# A nanobody at the edge of a toxin 50 domain

The binder covers a surface of strands and loops on the bacterial toxin 50 domain-containing protein of *Mobiluncus mulieris*, where hydrophobic side chains lie among charged ones. All structures and binding effects described here are computed, not measured.

Target: MSKPRSNLYDYDKKEPREVRGFTTAVHYGKQIKHMPGKKGYDPSKSPVTLDIVEIQRLIDRKAGTGKWCKPNKEVIDFRQIIGFFKDDSGIFALPTTRATIHYSKTGCHLVPAAPKE

Starting nanobody: QVQLQESGGGLVQPGGSLRLSCAASGFPINKYIMGWVRQAPGEGREWVSAISSDGDSTYYADSVKGRFTIARDNVKNTLYLLMDSLKSDDTAVYYCARAGRDRDNPDRGKIYWGQGTQVTVSS

The two are predicted to dock like this:
């Protein structure tokens, strides 16, 4: 398999695997919108509290094992706190072990999902 | 149609107790994060408590920890907030909320609110 064309994190020791034709390589630009302390962080979004290496490791292990809610979105319980779920109004900010993997042709990223299904 | 109907509010003295109820219809409460939100006069809304869809996790704002208990009855499709050791600062309209996820978009949470029930704590 040829290398993905993601401009983000390069796991150069191994070819990233694919799930449903999507790369599992993390898209740095999309992911940092959810990461407090990063230059591109959007505080209206649900924050992920892991670093990029940890995010990639979790995706490597669990991608493809979850429940698909859209053709390019998969929900997984990572069984560790990955961040905080924020509702659309921003009133709730609840710790969660669940996240959706958002796949695209140029990479994927985690978005915290509501705790428990 | 999603509907949430709160009841059980009223006037109570400091140190007193109340139990709020929220009857839900149009959806099963055990498939969503449910919670309580309050709004004091002249202030914005603040979350008070939440319970996960499976009921195993409960969450409380720091201001109410140890005094308030969230609970639910899946058979009656009803959410509760048990409030003890009430203080004047707890005076607010309390809203039942479905804070949980859309089944098709689990990383989004559209809030649905009830009409609210007034809790007044005064001597």
């Amino acid at each position: 398999m040829s290398k993905p064309r993601s401009n983000l994190y390069d796991y150069d020791k191994k070819e990233p695997r694919e799930v449903r034709g999507f790369t599992t390589a993390v898209h740095y630009g999309k992911q940092i919108k959810h990461m407090p302390g990063k230059k591109g962080y959007d505080p209206s979004k649900s924050p992920v509290t892991l670093d990029i290496v940890e995010i990639q490791r979790l995706i490597d292990r669990k991608a493809g094992t979850g429940k698909w809610c859209k053709p390019n979105k998969e929900v997984i319980d990572f069984r560790q706190i990955i961040g905080f779920f924020k509702d659309d109004s921003g009133i709730f900010a609840l710790p969660t072990t669940r996240a959706t993997i958002h796949y695209s042709k140029t990479g994927c990223h985690l978005v915290p999902a509501a705790p428990k299904e | 149609q999603v509907q949430l109907q709160e009841s059980g509010g009223g006037l109570v003295q400091p140190g007193g107790s109340l139990r709020l109820s929220c009857a839900a219809s149009g959806f099963p409460i055990n498939k969503y994060i449910m919670g309580w939100v309050r709004q004091a006069p002249g202030e914005g809304r603040e979350w008070v408590s939440a319970i996960s869809s499976d009921g195993d996790s409960t969450y409380y704002a720091d201001s109410v920890k140890g005094r308030f208990t969230i609970a639910r009855d899946n058979v009656k499709n009803t959410l509760y907030l048990l409030m003890d050791s009430l203080k004047s600062d707890d005076t607010a309209v309390y809203y039942c909320a479905r804070a949980g996820r859309d089944r098709d978009n689990p990383d989004r949470g559209k809030i649905y609110w009830g009409q609210g029930t007034q809790v007044t704590v005064s001597s």

Numbering is sequential along each chain rather than by an antibody scheme, and residues belong to the binder unless labelled as the target's. Initially, framework residues V37 and W47 meet target F92, while CDR3 reaches from target D88 to target C69. Each mutant is made from the best design so far, the parent.

## 1. S53G and I111V

S53 in CDR2 grazes target E117, and I111 in CDR3 rests against target D87 and F92. The edits leave predicted binding essentially as it is, and the parent stays. The shorter valine loses target F92, but A97 now meets that ring, perhaps compensating.

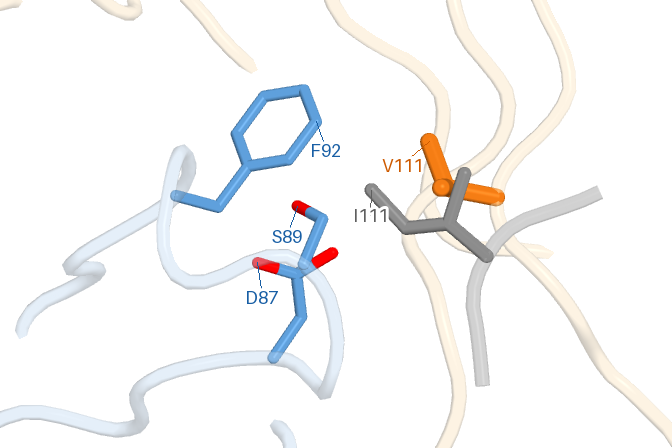
I111V beside target D87, S89 and F92, with the old side chain gray, the new orange and target residues blue. Here and below, any dashes link polar atoms that lie close in one sampled model; the text counts only contacts that most of the models share.

## 2. S52Y and R101N

S52 in CDR2 has no stable contact, while R101 in CDR3 meets target A114 and E117, near the like-charged target R98. Against the mutant, the parent has a large predicted advantage. The mutant cannot be placed reliably, so contacts offer no explanation.

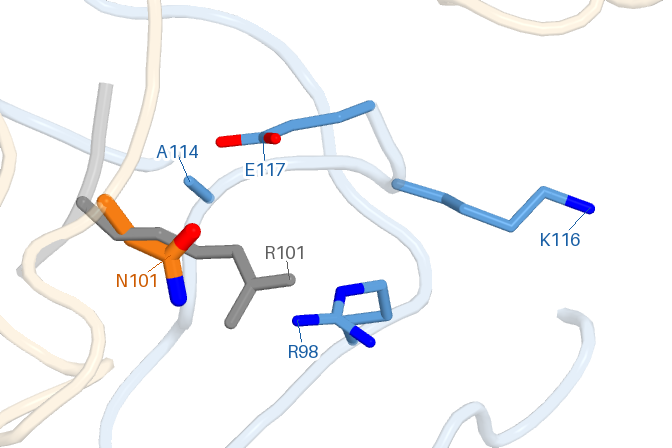
R101N with target R98, A114 and E117.

## 3. I33Y and S52L

I33 in CDR1 lies against target L94 and P115, and S52 has no regular partner. The predicted outcome is no real change in binding, and neither edit is kept. Y33 retains those contacts and hydrogen-bonds to the backbone of target P95, possibly just repaying the cost of displacing water. L52 remains unengaged.

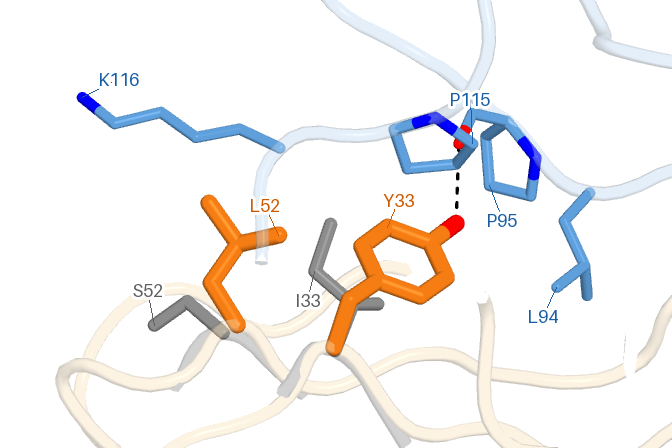
I33Y and S52L near target L94, P95 and P115, with the old binder laid onto the new pose.

## 4. Y59W and R108I

Y59 in CDR2 sits on target P95, and R108 in CDR3 brushes target F85 and D88. These edits leave the nanobody a weaker predicted binder. Its placement is uncertain, and either the bulkier ring or the lost charge could be responsible.

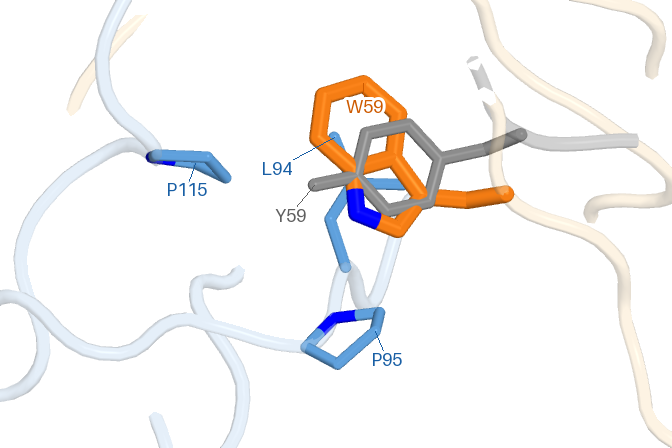
Y59W with target L94, P95 and P115.

## 5. D54E and P106R

D54 in CDR2 makes no lasting contact. P106 in CDR3 nestles against target C69 and V75 and shares a backbone hydrogen bond with target A114. After the edits, the binder is predicted to hold on more tightly, and it becomes the parent. The pose shifts: R106 is disengaged, E54 just reaches target E117, V37 gains target I91, and Y59 gains target P115. This new packing may outweigh the proline's lost contacts.

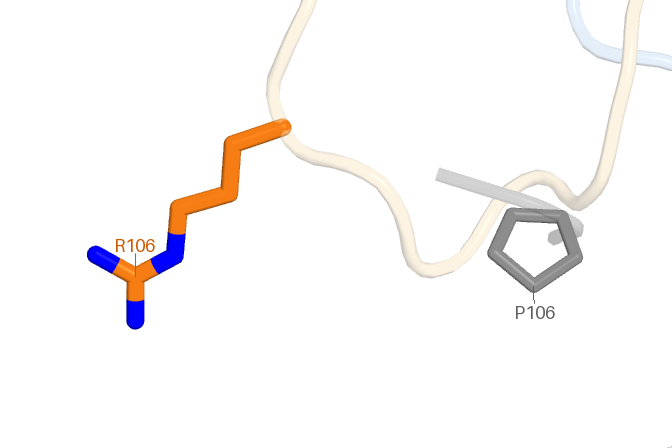
P106R, with the old binder laid onto the new pose and no target residue close enough to draw.

## 6. R103P and R106P

R103 in CDR3 hydrogen-bonds to the backbone of target S44 and D87 and lies along target K86 to D88, while R106 is free. The edits sharply weaken predicted binding. No dependable pose emerges, although a proline at 103 might restrict the loop's shape.

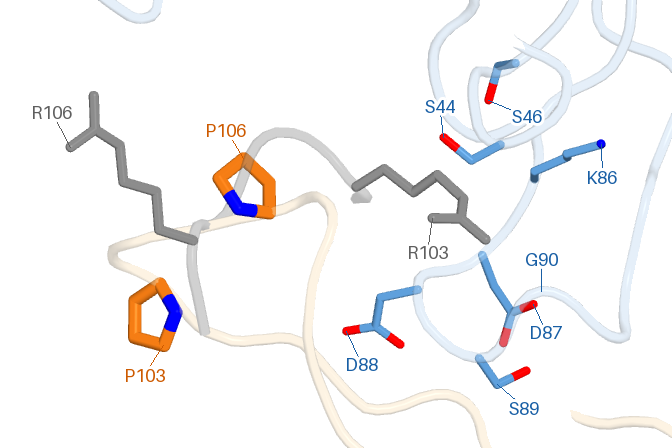
R103P and R106P with target S44, K86, D87 and D88, the mutant laid onto the parent's pose.

## 7. D104R and R106P

D104 in CDR3 skims target K73 and H102, and R106 lacks a steady partner. In predicted binding, the advantage goes to the parent. In a shifted pose, P106 recovers its earlier contacts and R104 grazes target C69 and K70. Meanwhile I33 loses target F85 and A50 loses target F92, which may offset the recovery.

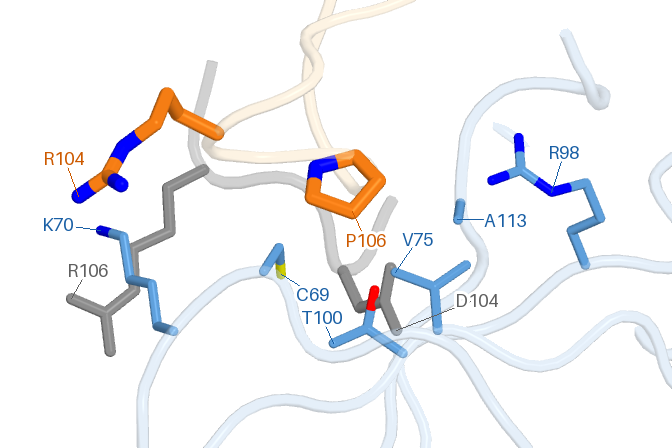
R106P and D104R near target C69, K70 and V75, with the old binder laid onto the new pose.

## 8. A99K and I111L

In CDR3, A99 meets target D87 and F92, and I111 meets target S89 and F92. The computed outcome is a large loss of binding. The pose is unresolved, but a long, charged lysine plausibly fits badly beside the target's aromatic ring.

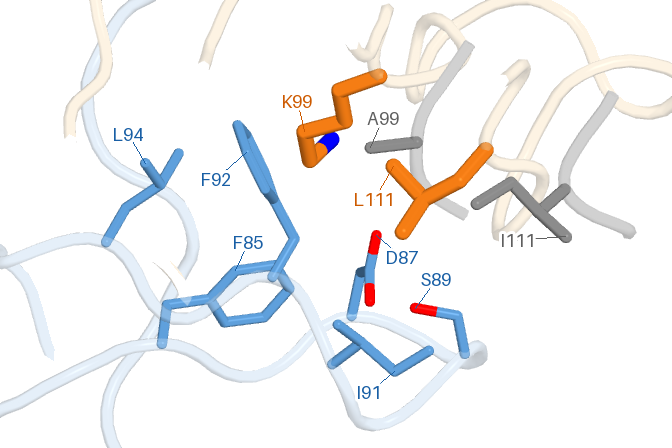
I111L and A99K among target F85, D87, S89 and F92.

## 9. R103N and R108Y

R103 bonds to the backbone of target S44 and D87, and R108 lightly contacts target D88. The edits leave an about equally good predicted binder, and the parent stays. Neither new residue engages steadily, and the pose is different, so the bonds from R103 may be dispensable in another arrangement.

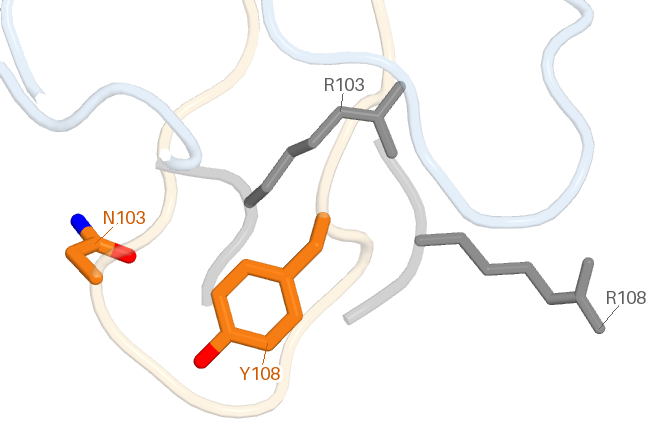
R103N and R108Y, with the old binder laid onto the new pose and no target residue within drawing range.

## 10. A99I and R106P

A99 adjoins target D87 and F92, while R106 holds no stable contact. After these edits, the binder is expected to grip far more tightly, and both are carried forward. I99 lies against target F85 and F92, and P106 regains target C69, V75 and A114. As the pose shifts, R101 forms a salt bridge with target E117, and N105 and D107 hydrogen-bond to target K73 and H102, respectively. Since R106P also appears in losing mutants, isoleucine filling a hydrophobic gap is a plausible difference, though it is never tested alone.

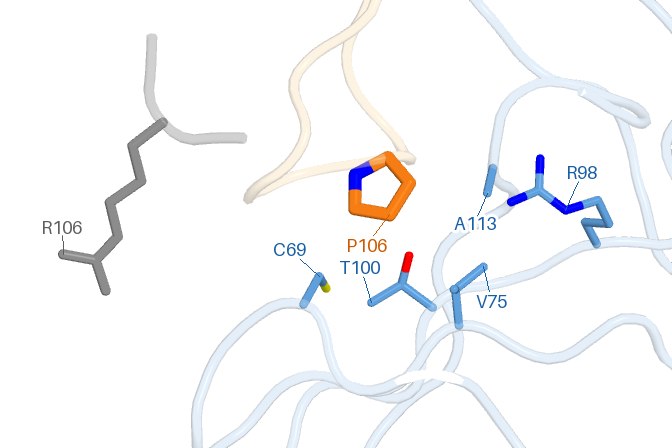
R106P near target C69 and V75, with the old binder laid onto the new pose.

## 11. G35A and D107N

G35 in CDR1 just reaches target F92. D107 in CDR3 hydrogen-bonds to target H102 and abuts target V111 and A113. The edits greatly weaken modelled binding, leaving no trustworthy pose. The added methyl may crowd the interface, or the target histidine may prefer a carboxylate partner.

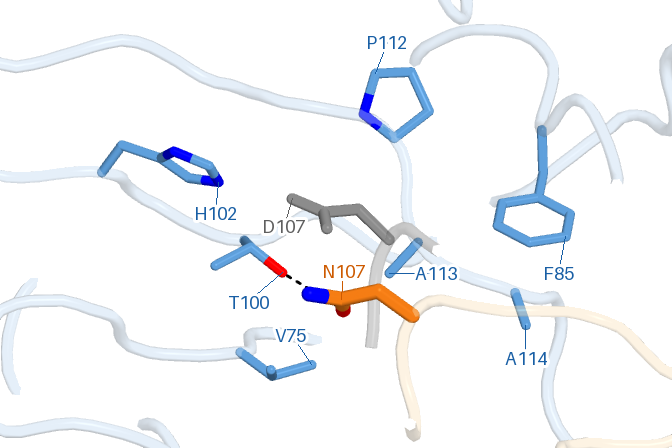
D107N with target T100, H102 and A113.

## 12. I99F and R103A

I99 contacts target F85 and F92, while R103 now only brushes target C69. The predicted comparison strongly favors the parent. The mutant has no reliable placement; phenylalanine may be too bulky here, but R103A could also contribute.

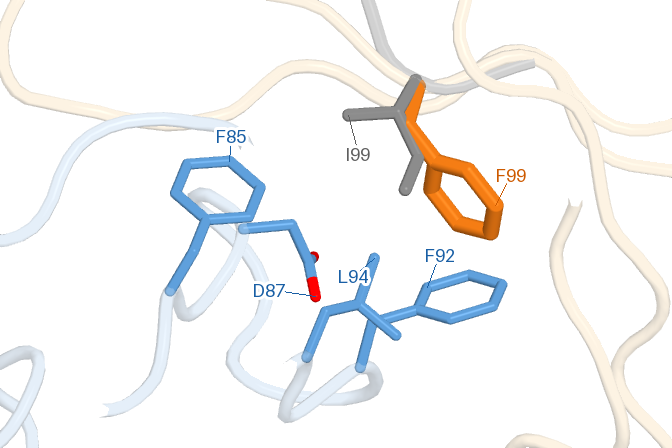
I99F with target F85 and F92, the mutant laid onto the parent's pose.

## 13. G109N and K110R

In CDR3, the G109 backbone hydrogen-bonds to target D88, which K110 grazes. The outcome is a large predicted loss of binding. N109 keeps the bonding and adds contact with target F85 and D87, while R110 behaves like the lysine. Elsewhere, A50, N105 and D107 lose contacts, suggesting that a side chain at 109 disturbs the wider fit.

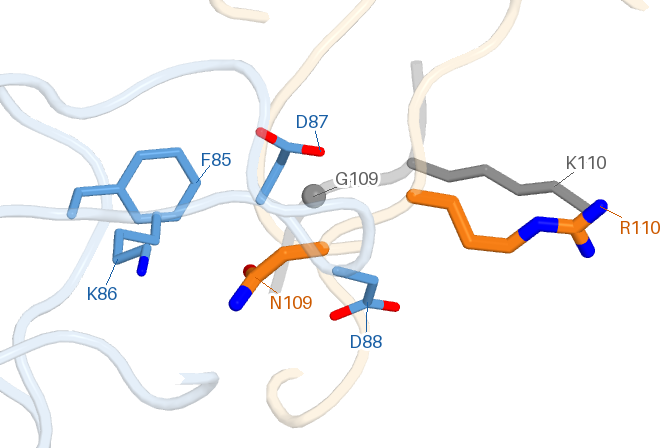
G109N and K110R beside target F85, D87 and D88.

## 14. N105S and I111N

N105 in CDR3 bonds to target K73, and I111 covers target D87, I91 and F92. The edits make the nanobody a weaker binder in the prediction. S105 is disengaged, N111 hydrogen-bonds to target D87 and S89, and the pose shifts, separating I99 from target F85. The new polar contacts apparently fail to replace the lost hydrophobic packing.

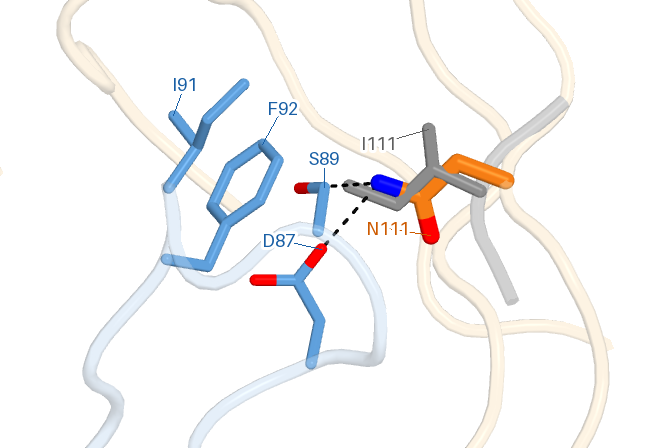
I111N with target D87, S89, I91 and F92.

## 15. S53G and D104R

S53 now contacts target E117 and bonds to its backbone, while D104 leans on target K70. After the edits, the binder is predicted to hold on more tightly, and it becomes the parent. G53 only grazes target E117, R104 stays against target K70, and N105 switches its hydrogen bond from target K73 to target K70. These contacts do not readily explain the gain, and both edits appear earlier in mutants that bring none.

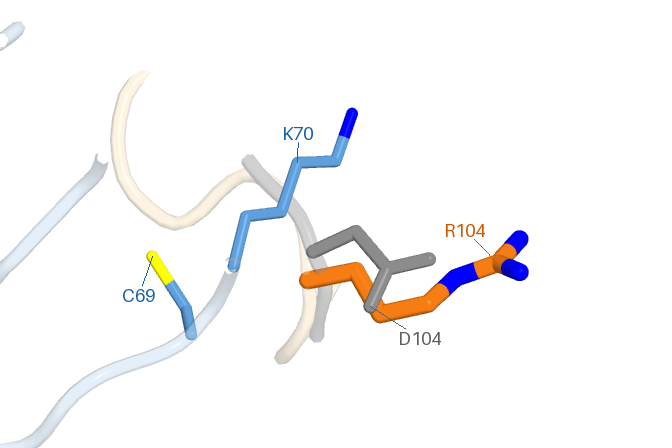
D104R beside target C69 and K70.

## 16. R104Q and G109K

R104 lies against target K70, and G109 bonds to target D88. The effect is to weaken computed binding severely. Q104 scarcely reaches target K70, while K109 meets target F85 but keeps only part of the bonding to target D88. A50, N105 and D107 again lose contacts, consistent with crowding at 109.

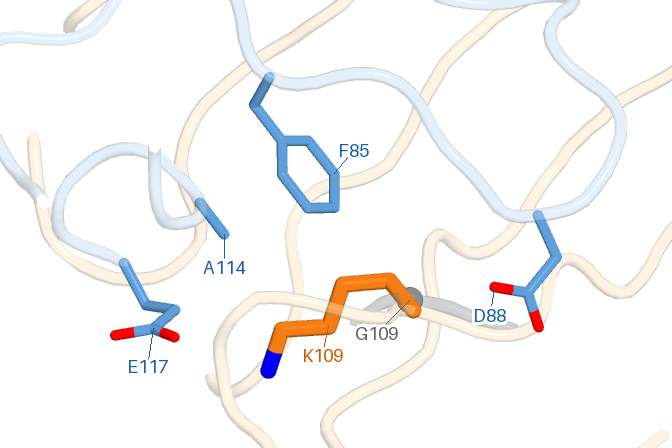
G109K with target F85 and D88.

## 17. D107G and G109V

D107 bonds to target H102 amid target T100, V111 and A113, and G109 pairs with target D88. The parent holds a wide predicted advantage. The mutant adopts a different pose, with G107 detached and V109 against target L94 and P115, possibly because CDR3 has lost its anchoring.

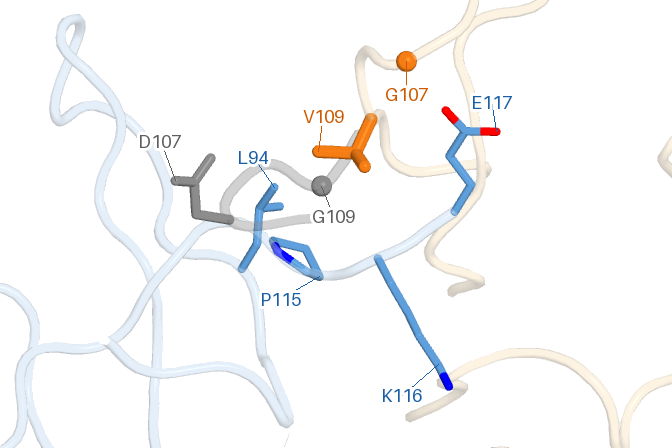
D107G and G109V near target L94 and P115, with the old binder laid onto the new pose.

## What the target wants from a binder

The best design is mutant 15, which carries S53G, D54E, A99I and D104R, with P106 restored. It is predicted to bind far better than the start, through a confidently modelled interface.

Final nanobody: QVQLQESGGGLVQPGGSLRLSCAASGFPINKYIMGWVRQAPGEGREWVSAISGEGDSTYYADSVKGRFTIARDNVKNTLYLLMDSLKSDDTAVYYCARIGRDRRNPDRGKIYWGQGTQVTVSS

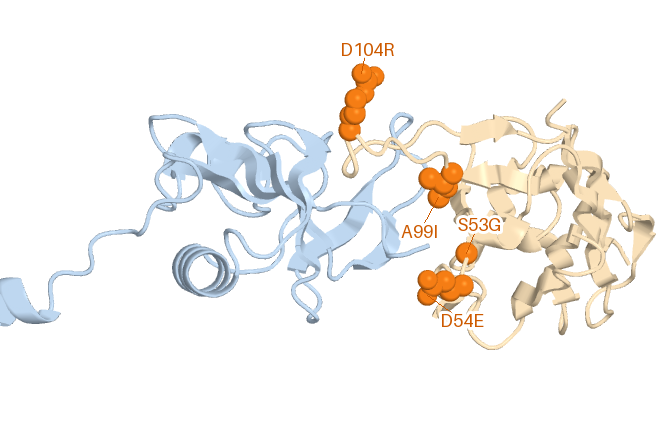
The final complex, with the target pale blue, the binder pale orange and side chains differing from the start as orange spheres.

The predictions favor hydrophobic cover over target F85, I91, F92 and L94, supplied by V37, W47, A50, A97, I99 and I111, with Y59 against target P95. They also favor a CDR3 with proline at 106 against target C69 and V75 (when I99 is present), aspartate at 107 facing target H102, and glycine at 109 pairing with target D88. Arginines at 101 and 108 complement target E117 and D88.

Because the edits come in pairs, individual blame is uncertain, but the predictions argue against side chains at 109, replacing D107, lysine or phenylalanine at 99, and trading hydrophobic packing at 111 for hydrogen bonds.